Redesigning a nanobody against a DUF2007 domain

The nanobody covers a surface made of a helix and a short stretch of strand on its target, a DUF2007 domain-containing protein from Flavobacteriales. Small and aliphatic side chains lie among charged ones there, most of them acidic.

Target sequence: MNTSEYSKIYEGNFVLITRIKSELESNGINPIIKDEGESQRLAGYGSLNQGFQEIYVNNEELDKALAIVEVVKAEMEADS

Starting nanobody: QVQLVESGGGLVQAGGSLRLSCTASGRTSGLRMMAWFRQAPGKEREFLATVIVRDGEAYYMDSVKGRFTISRDKGKNTVYLQMDSLKPEDTAVYYCTAKEGPYGEFDYWGQGTQVTVSS

Predicted structure:
């Protein structure tokens, strides 16, 4: 997988990441989720960023993924 | 580098319609999407709808789906928001926005146009 072909589109807590991931997959987009805190926990370090994750998508899907993220973000804000 | 100018706002009776326009000028070739937000007095800005510049696909908040339509004039860097079945709670300043970067907030914002829906 060529990492120069991927872009970060979102970062946030597990709840936000899970909903965005689900919506992207429903639209045929398979994102990559990075959990920086998990790497630190597996290496034996604590992390203040527990539950903080990042979403990456292939640049070919970038524009559609960004639009989906904006809708999901806005819907979650409306539900709070 | 990019300037957005909204127009078409005004006063309308409940149940009526308005069509907002937004024209982008400057270095527009890098824009990925354009969107409409609104802000009612005392409330936070609210995303409404977005359109992808490359292919014209549109995405909507459920709250406006079926009443509002975002569209794009491919040749003129112009985005529209057709608002039908307007309600007093739609009263707000409407902002045109545009995004270049793949992450973060919308990069460019217009000055806004006032829409007032009387009961």
């Amino acid at each position: 997988m060529n990492t120069s072909e991927y872009s970060k589109i979102y970062e946030g807590n597990f709840v936000l990441i899970t909903r965005i991931k689900s919506e992207l997959e429903s639209n045929g987009i398979n994102p990559i989720i990075k959990d920086e805190g998990e790497s630190q926990r597996l290496a034996g370090y604590g992390s203040l960023n527990q539950g903080f994750q990042e979403i990456y998508v292939n640049n070919e899907e970038l524009d559609k993924a960004l639009a989906i993220v904006e809708v999901v973000k806005a819907e979650m804000e409306a539900d709070s | 580098q990019v300037q957005l100018v909204e127009s078409g706002g005004g006063l309308v009776q409940a149940g009526g319609s308005l069509r907002l326009s937004c024209t982008a000028s400057g270095r527009t070739s890098g824009l990925r999407m354009m969107a409409w937000f609104r802000q009612a007095p005392g409330k936070e800005r609210e995303f409404l709808a977005t359109v992808i510049v490359r292919d014209g696909e549109a995405y909507y908040m459920d709250s406006v789906k079926g009443r509002f339509t975002i569209s794009r004039d491919k040749g003129k860097n112009t985005v529209y928001l057709q608002m039908d079945s307007l309600k007093p709670e739609d009263t707000a300043v409407y902002y045109c926005t545009a995004k270049e970067g793949p992450y973060g907030e919308f990069d460019y914002w217009g000055q806004g146009t006032q829409v007032t829906v009387s009961s």

Residues are numbered sequentially along each chain, without an antibody numbering scheme. The binder's three CDR loops and part of its framework meet the target's helix between Leu62 and Glu75, while CDR3 also reaches the strand from Lys8 to Glu11.

All structures and binding outcomes here are computed, and none has been measured. Each mutant is made from the best design so far, called the template, and compared with it.

1. In the model, does F106Y tighten or loosen the complex? Prediction: neither. The binder's Phe106, in CDR3, rests against the target's Glu70. Tyrosine keeps that contact and adds a hydrogen bond through its hydroxyl. The bond may only repay the cost of displacing water from the two polar groups. The starting design remains the template.

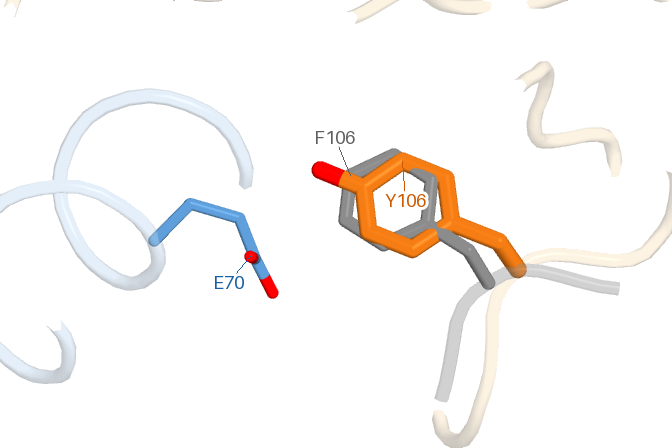
F106Y beside the target's Glu70, with the old side chain gray, the new one orange and target residues blue. Here and below, any dashes link polar atoms that lie close in one sampled model; only those that persist from model to model count as bonds in the text.

2. Does Y103W hurt or help binding? Prediction: neither. Tyr103 in CDR3 lies along the target's Lys8, Ile9, Tyr10 and Glu11, and hydrogen-bonds to Glu11. Tryptophan covers the same residues without that bond, so the site appears to accept a larger ring without rewarding it. Tyrosine stays.

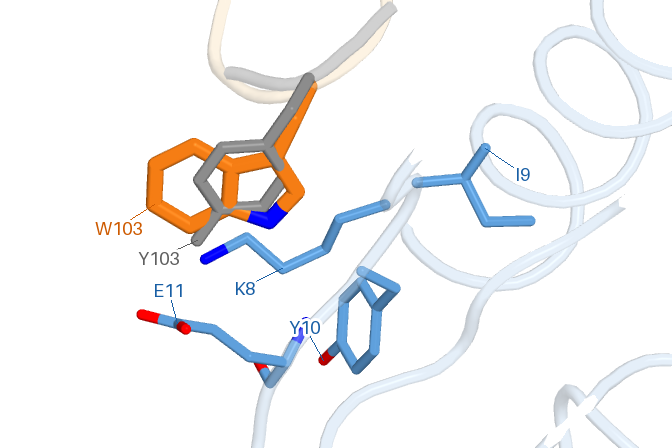
Y103W with the target's strand from Lys8 to Glu11.

3. Is the mutant with Y59D and P102L a tighter or looser binder than the template? Prediction: looser. In CDR2, Asp59 keeps tyrosine's contact with the target's Ala67 and adds Val71. In CDR3, Leu102 keeps proline's contact with the target's Leu62 and adds Leu66. The binder's Met33 also gains Glu70, but its Tyr103 loses Tyr10 and Glu11. A charge against nonpolar residues could be costly, as could a bulky leucine shifting the loop. Both replacements are dropped, with their effects unseparated.

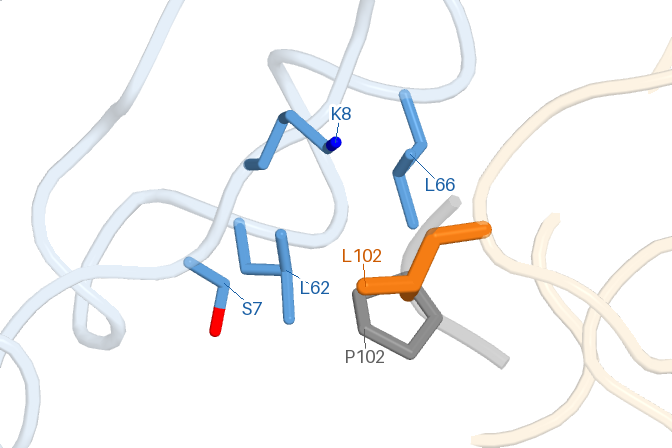
P102L with the target's Ser7, Lys8, Leu62 and Leu66.

4. Do R54F and Y103R together make the binder less effective? Prediction: yes, less effective. Arg54 in CDR2 forms a salt bridge with the target's Asp63, which phenylalanine only grazes. Arg103 gives up most of tyrosine's hold on the strand and sits against the target's Lys8, another positive charge. Either the lost attraction or the new repulsion could be responsible, and neither replacement is kept.

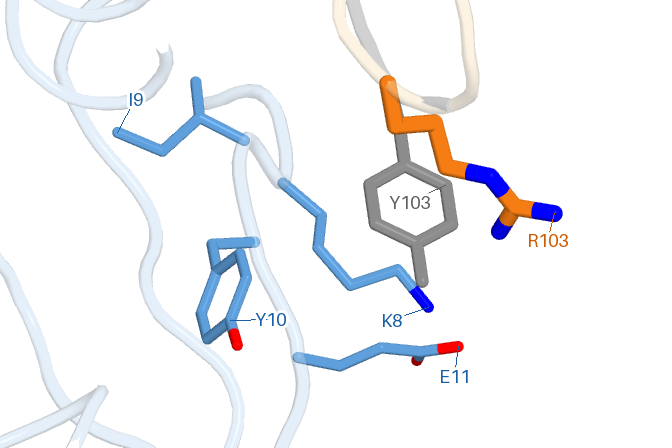
Y103R with the target's Lys8, Ile9, Tyr10 and Glu11.

5. Does K99R reduce binding? Prediction: no, binding holds. Lys99 in CDR3 only brushes the target's Leu66 and Glu70, whereas arginine forms a salt bridge with Glu70. This second added polar bond to Glu70 brings no clear benefit either, perhaps because water competes well for that carboxylate. Lysine stays.

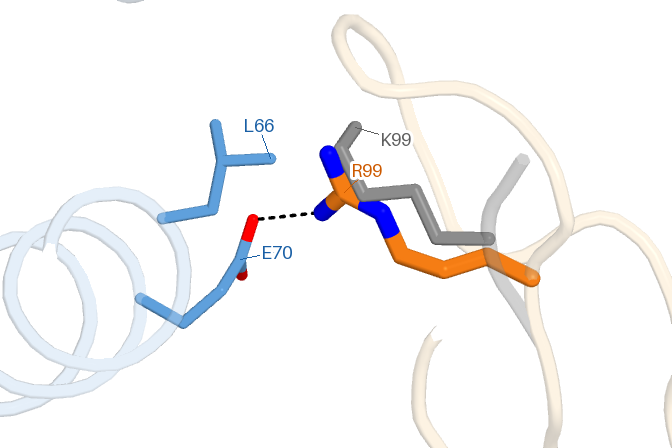
K99R near the target's Leu66 and Glu70.

6. Does P102A strengthen the binder's hold? Prediction: yes, it strengthens binding. Alanine touches the target's Leu62 just as proline does, and the binder's framework Asp62 gains contact with the target's Glu75. These contacts explain little, though removing proline's ring may let CDR3 settle more comfortably. This mutant becomes the template.

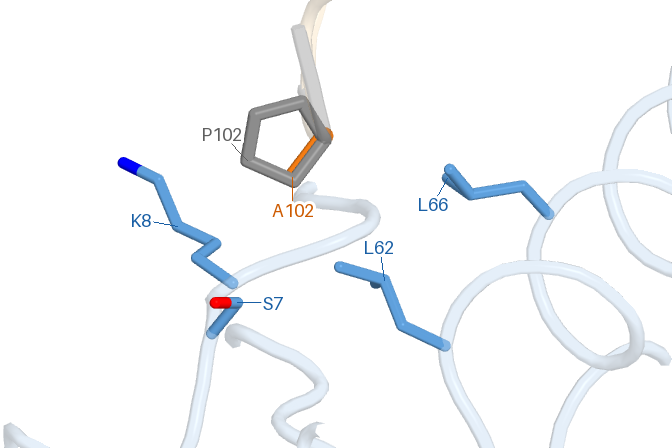
P102A with the target's Ser7, Lys8, Leu62 and Leu66.

7. Do Y103D and F106L tighten or loosen the modelled complex? Prediction: they loosen it. The short Asp103 makes only glancing contact with the target's Lys8 and Ile9, and Leu106 hardly reaches Glu70. The binder's Asp62 also loses its packing and a backbone hydrogen bond with Glu75. Removing both rings probably leaves too little of the target covered, though the share of each is unknown. The template is unchanged.

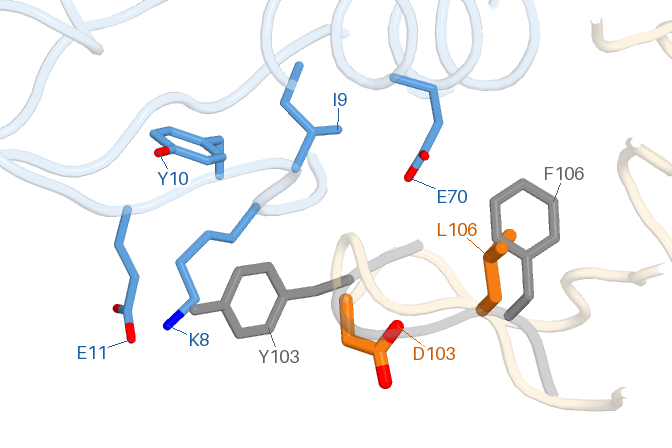
Y103D and F106L with the target's Lys8 to Glu11 and Glu70.

8. Does Y103E hurt or help binding? Prediction: neither. Glutamate loses tyrosine's contacts with the target's Tyr10 and Glu11, but packs against Lys8 and forms a salt bridge with it. That attraction plausibly offsets the lost contacts and the like charge of nearby Glu11. Position 103 thus appears able to do without a ring, although the template keeps tyrosine.

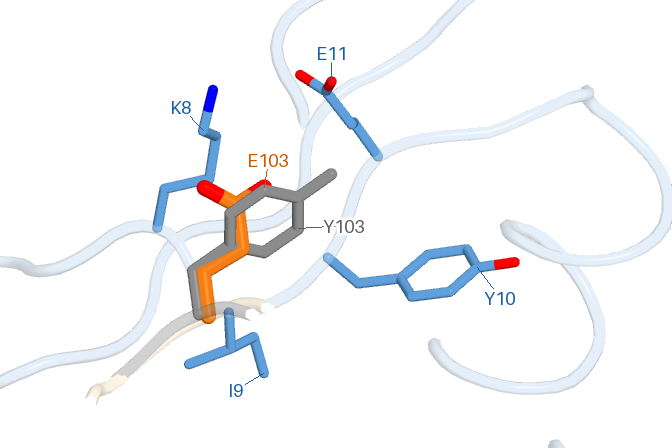
Y103E beside the target's strand from Lys8 to Glu11.

9. Relative to the template, is the Y59P mutant tighter or looser? Prediction: much looser. The binder's Tyr59 leans on the target's Ala67, while proline finds no stable contact. The neighboring framework suffers too: Met61 loses the target's Ala74 and Glu75, and Asp62 loses its backbone hydrogen bond to Glu75. Proline restricts the backbone and lacks an amide hydrogen, so it may distort this whole stretch of the binder. Tyrosine stays.

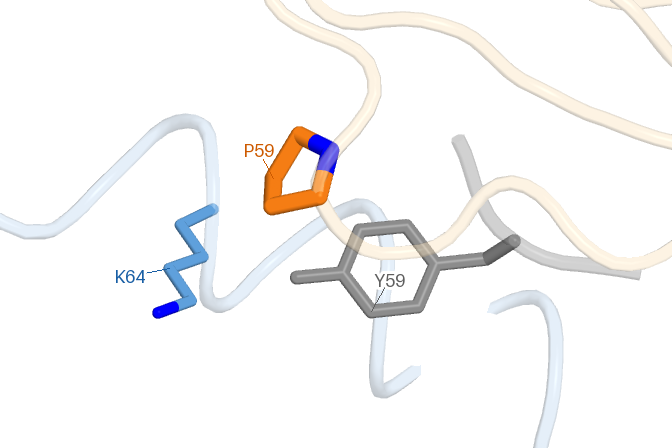
Y59P near the target's Lys64, with the old binder laid onto the new pose.

10. Does I52D make the binder less effective? Prediction: yes, far less effective. Ile52 in CDR2 nestles against the target's Asp63, Lys64 and Ala67. With aspartate, the model cannot place the binder reliably, so there are no new contacts to interpret. A likely cause is the exchange of nonpolar packing for a negative charge next to Asp63. The replacement is dropped.

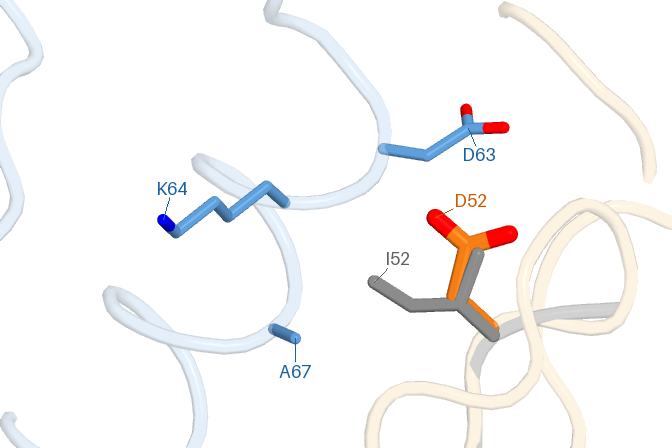
I52D laid onto the template's pose, with the target's Asp63, Lys64 and Ala67.

11. Do I52V and Y103L reduce binding? Prediction: no, binding holds. Val52 keeps the target's Asp63 but loses Lys64 and Ala67. Leu103 covers Lys8, Ile9 and Tyr10, without tyrosine's bond to Glu11. Meanwhile, the binder's Ala102 shifts from the target's Leu62 to Leu66, and its Lys99 loses Leu66. Smaller nonpolar side chains seem tolerable at both positions, at least together, but the template does not change.

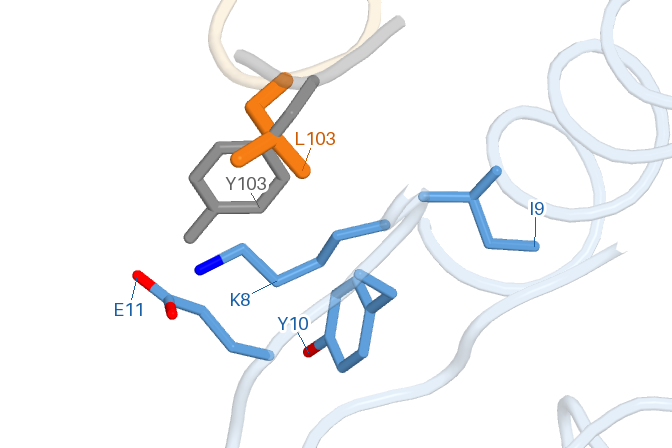
Y103L with the target's Lys8, Ile9, Tyr10 and Glu11.

12. Do G101S and Y103F strengthen the binder's hold? Prediction: yes, they strengthen binding. Ser101 in CDR3, like the glycine before it, only skims the target's Leu66. Phe103 lies along the strand from Lys8 to Glu11, adding Ile9 to the template's contacts and giving up the hydrogen bond. Serine may steady the loop, or the ring may sit better without its hydroxyl. Neither can be credited alone, and both enter the template.

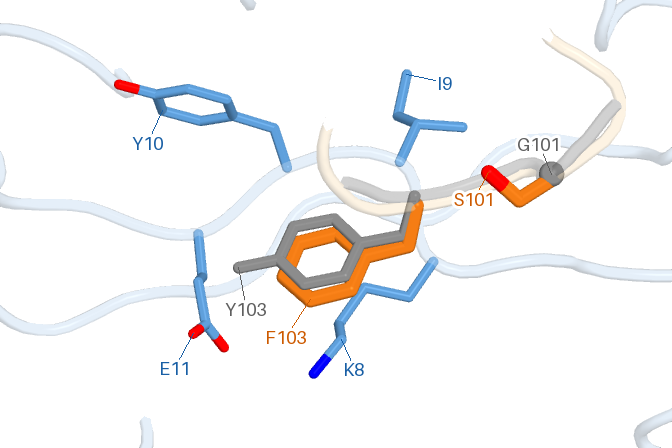
G101S and Y103F with the target's strand from Lys8 to Glu11.

13. In the model, do A102G and F103I tighten or loosen the complex? Prediction: they loosen it greatly. Gly102 loses alanine's contact with the target's Leu62 and only grazes Leu66. Ile103 keeps Lys8 and Ile9 but loses Tyr10 and Glu11. Elsewhere, the binder's Tyr59 gains Ile68, and its Lys99 trades contact with Leu66 for a salt bridge to Glu70. A more flexible loop with less packing could explain the drop, though either replacement may dominate. Both are discarded.

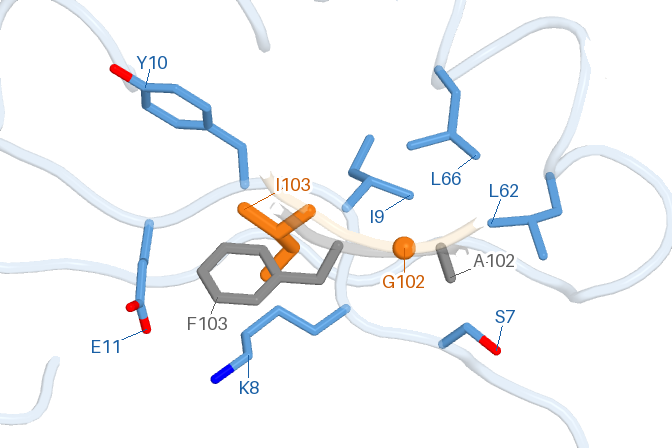
A102G and F103I with the target's Ser7 to Glu11, Leu62 and Leu66.

14. Does M33I hurt or help binding? Prediction: it helps. In the template, Met33 of CDR1 touches the target's Leu66, Ala67 and Glu70. Isoleucine keeps only the two nonpolar partners. Around it, the binder's Arg32 gains Leu66 and its Tyr59 gains Ile68, while Lys99 loses Leu66. A compact, less flexible side chain may suit this hydrophobic patch and let its neighbors close in. This mutant becomes the template.

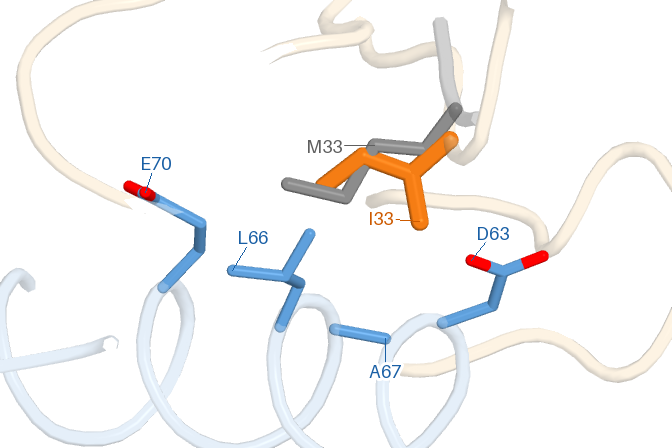
M33I with the target's Asp63, Leu66, Ala67 and Glu70.

15. Is the K99I mutant tighter or looser than the template? Prediction: looser. Isoleucine packs against the target's Glu70, which lysine only brushes, and the binder's Asp62 no longer sits close to the like charge of Glu75. Neither shift looks harmful. Since arginine is tolerated at 99, the likelier explanation is the loss of a positive charge facing an acidic helix. Lysine stays.

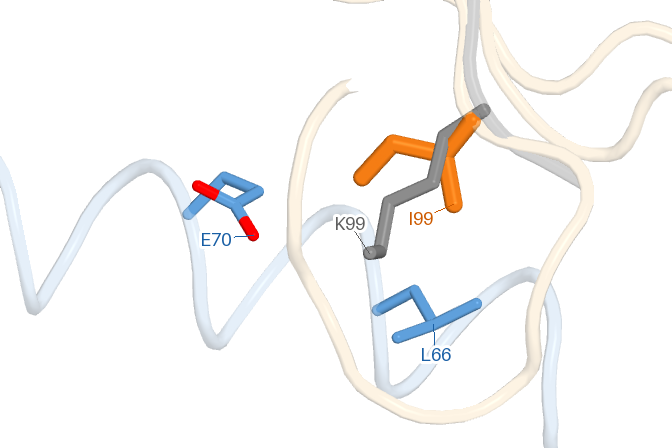
K99I near the target's Leu66 and Glu70.

16. Does F103L make the binder less effective? Prediction: no, about equally effective. Leucine keeps the target's Lys8, Ile9 and Tyr10 and loses only Glu11. This suggests that neither an aromatic ring nor contact with Glu11 is essential. The template keeps phenylalanine.

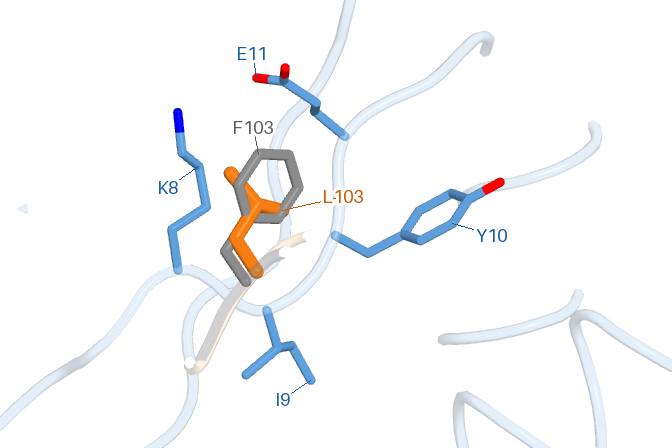
F103L with the target's strand from Lys8 to Glu11.

The best design overall is mutant 14, carrying M33I, G101S, P102A and Y103F. It is predicted to bind far better than the starting nanobody, and its interface is modelled with confidence.

Final nanobody: QVQLVESGGGLVQAGGSLRLSCTASGRTSGLRIMAWFRQAPGKEREFLATVIVRDGEAYYMDSVKGRFTISRDKGKNTVYLQMDSLKPEDTAVYYCTAKESAFGEFDYWGQGTQVTVSS

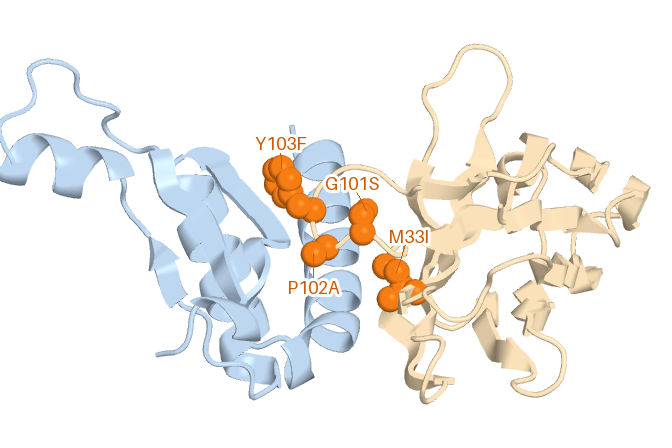
The final complex, with the target pale blue, the binder pale orange and the side chains that differ from the start shown as orange spheres.

What does this target want from a binder? The predictions favor nonpolar packing around its Leu66, Ala67 and Ile68, supplied by isoleucine at binder positions 33 and 52 and tyrosine at 59. Valine at 52 is tolerated alongside Y103L. Phe106 covers the target's Glu70, and tyrosine serves about as well. The binder's Thr50, Phe47 and Met61 extend the interface from Ala67 to Glu75, and its Arg32 forms a salt bridge with Asp63, though none of these four is varied.

In CDR3, the predictions favor a positive charge at 99 and a small alanine at 102, against the target's Leu62. Position 103 is permissive: aromatic rings, leucine and glutamate can all serve along the strand, and the best design pairs phenylalanine there with Ser101. Extra polar bonds to Glu70 bring no clear predicted gain.

The replacements to avoid, according to the model, are above all aspartate at 52 and proline at 59, followed by isoleucine at 99. The pairing of A102G with F103I is also strongly disfavored. Y59D with P102L, R54F with Y103R, and Y103D with F106L are each predicted to weaken binding, though only as pairs.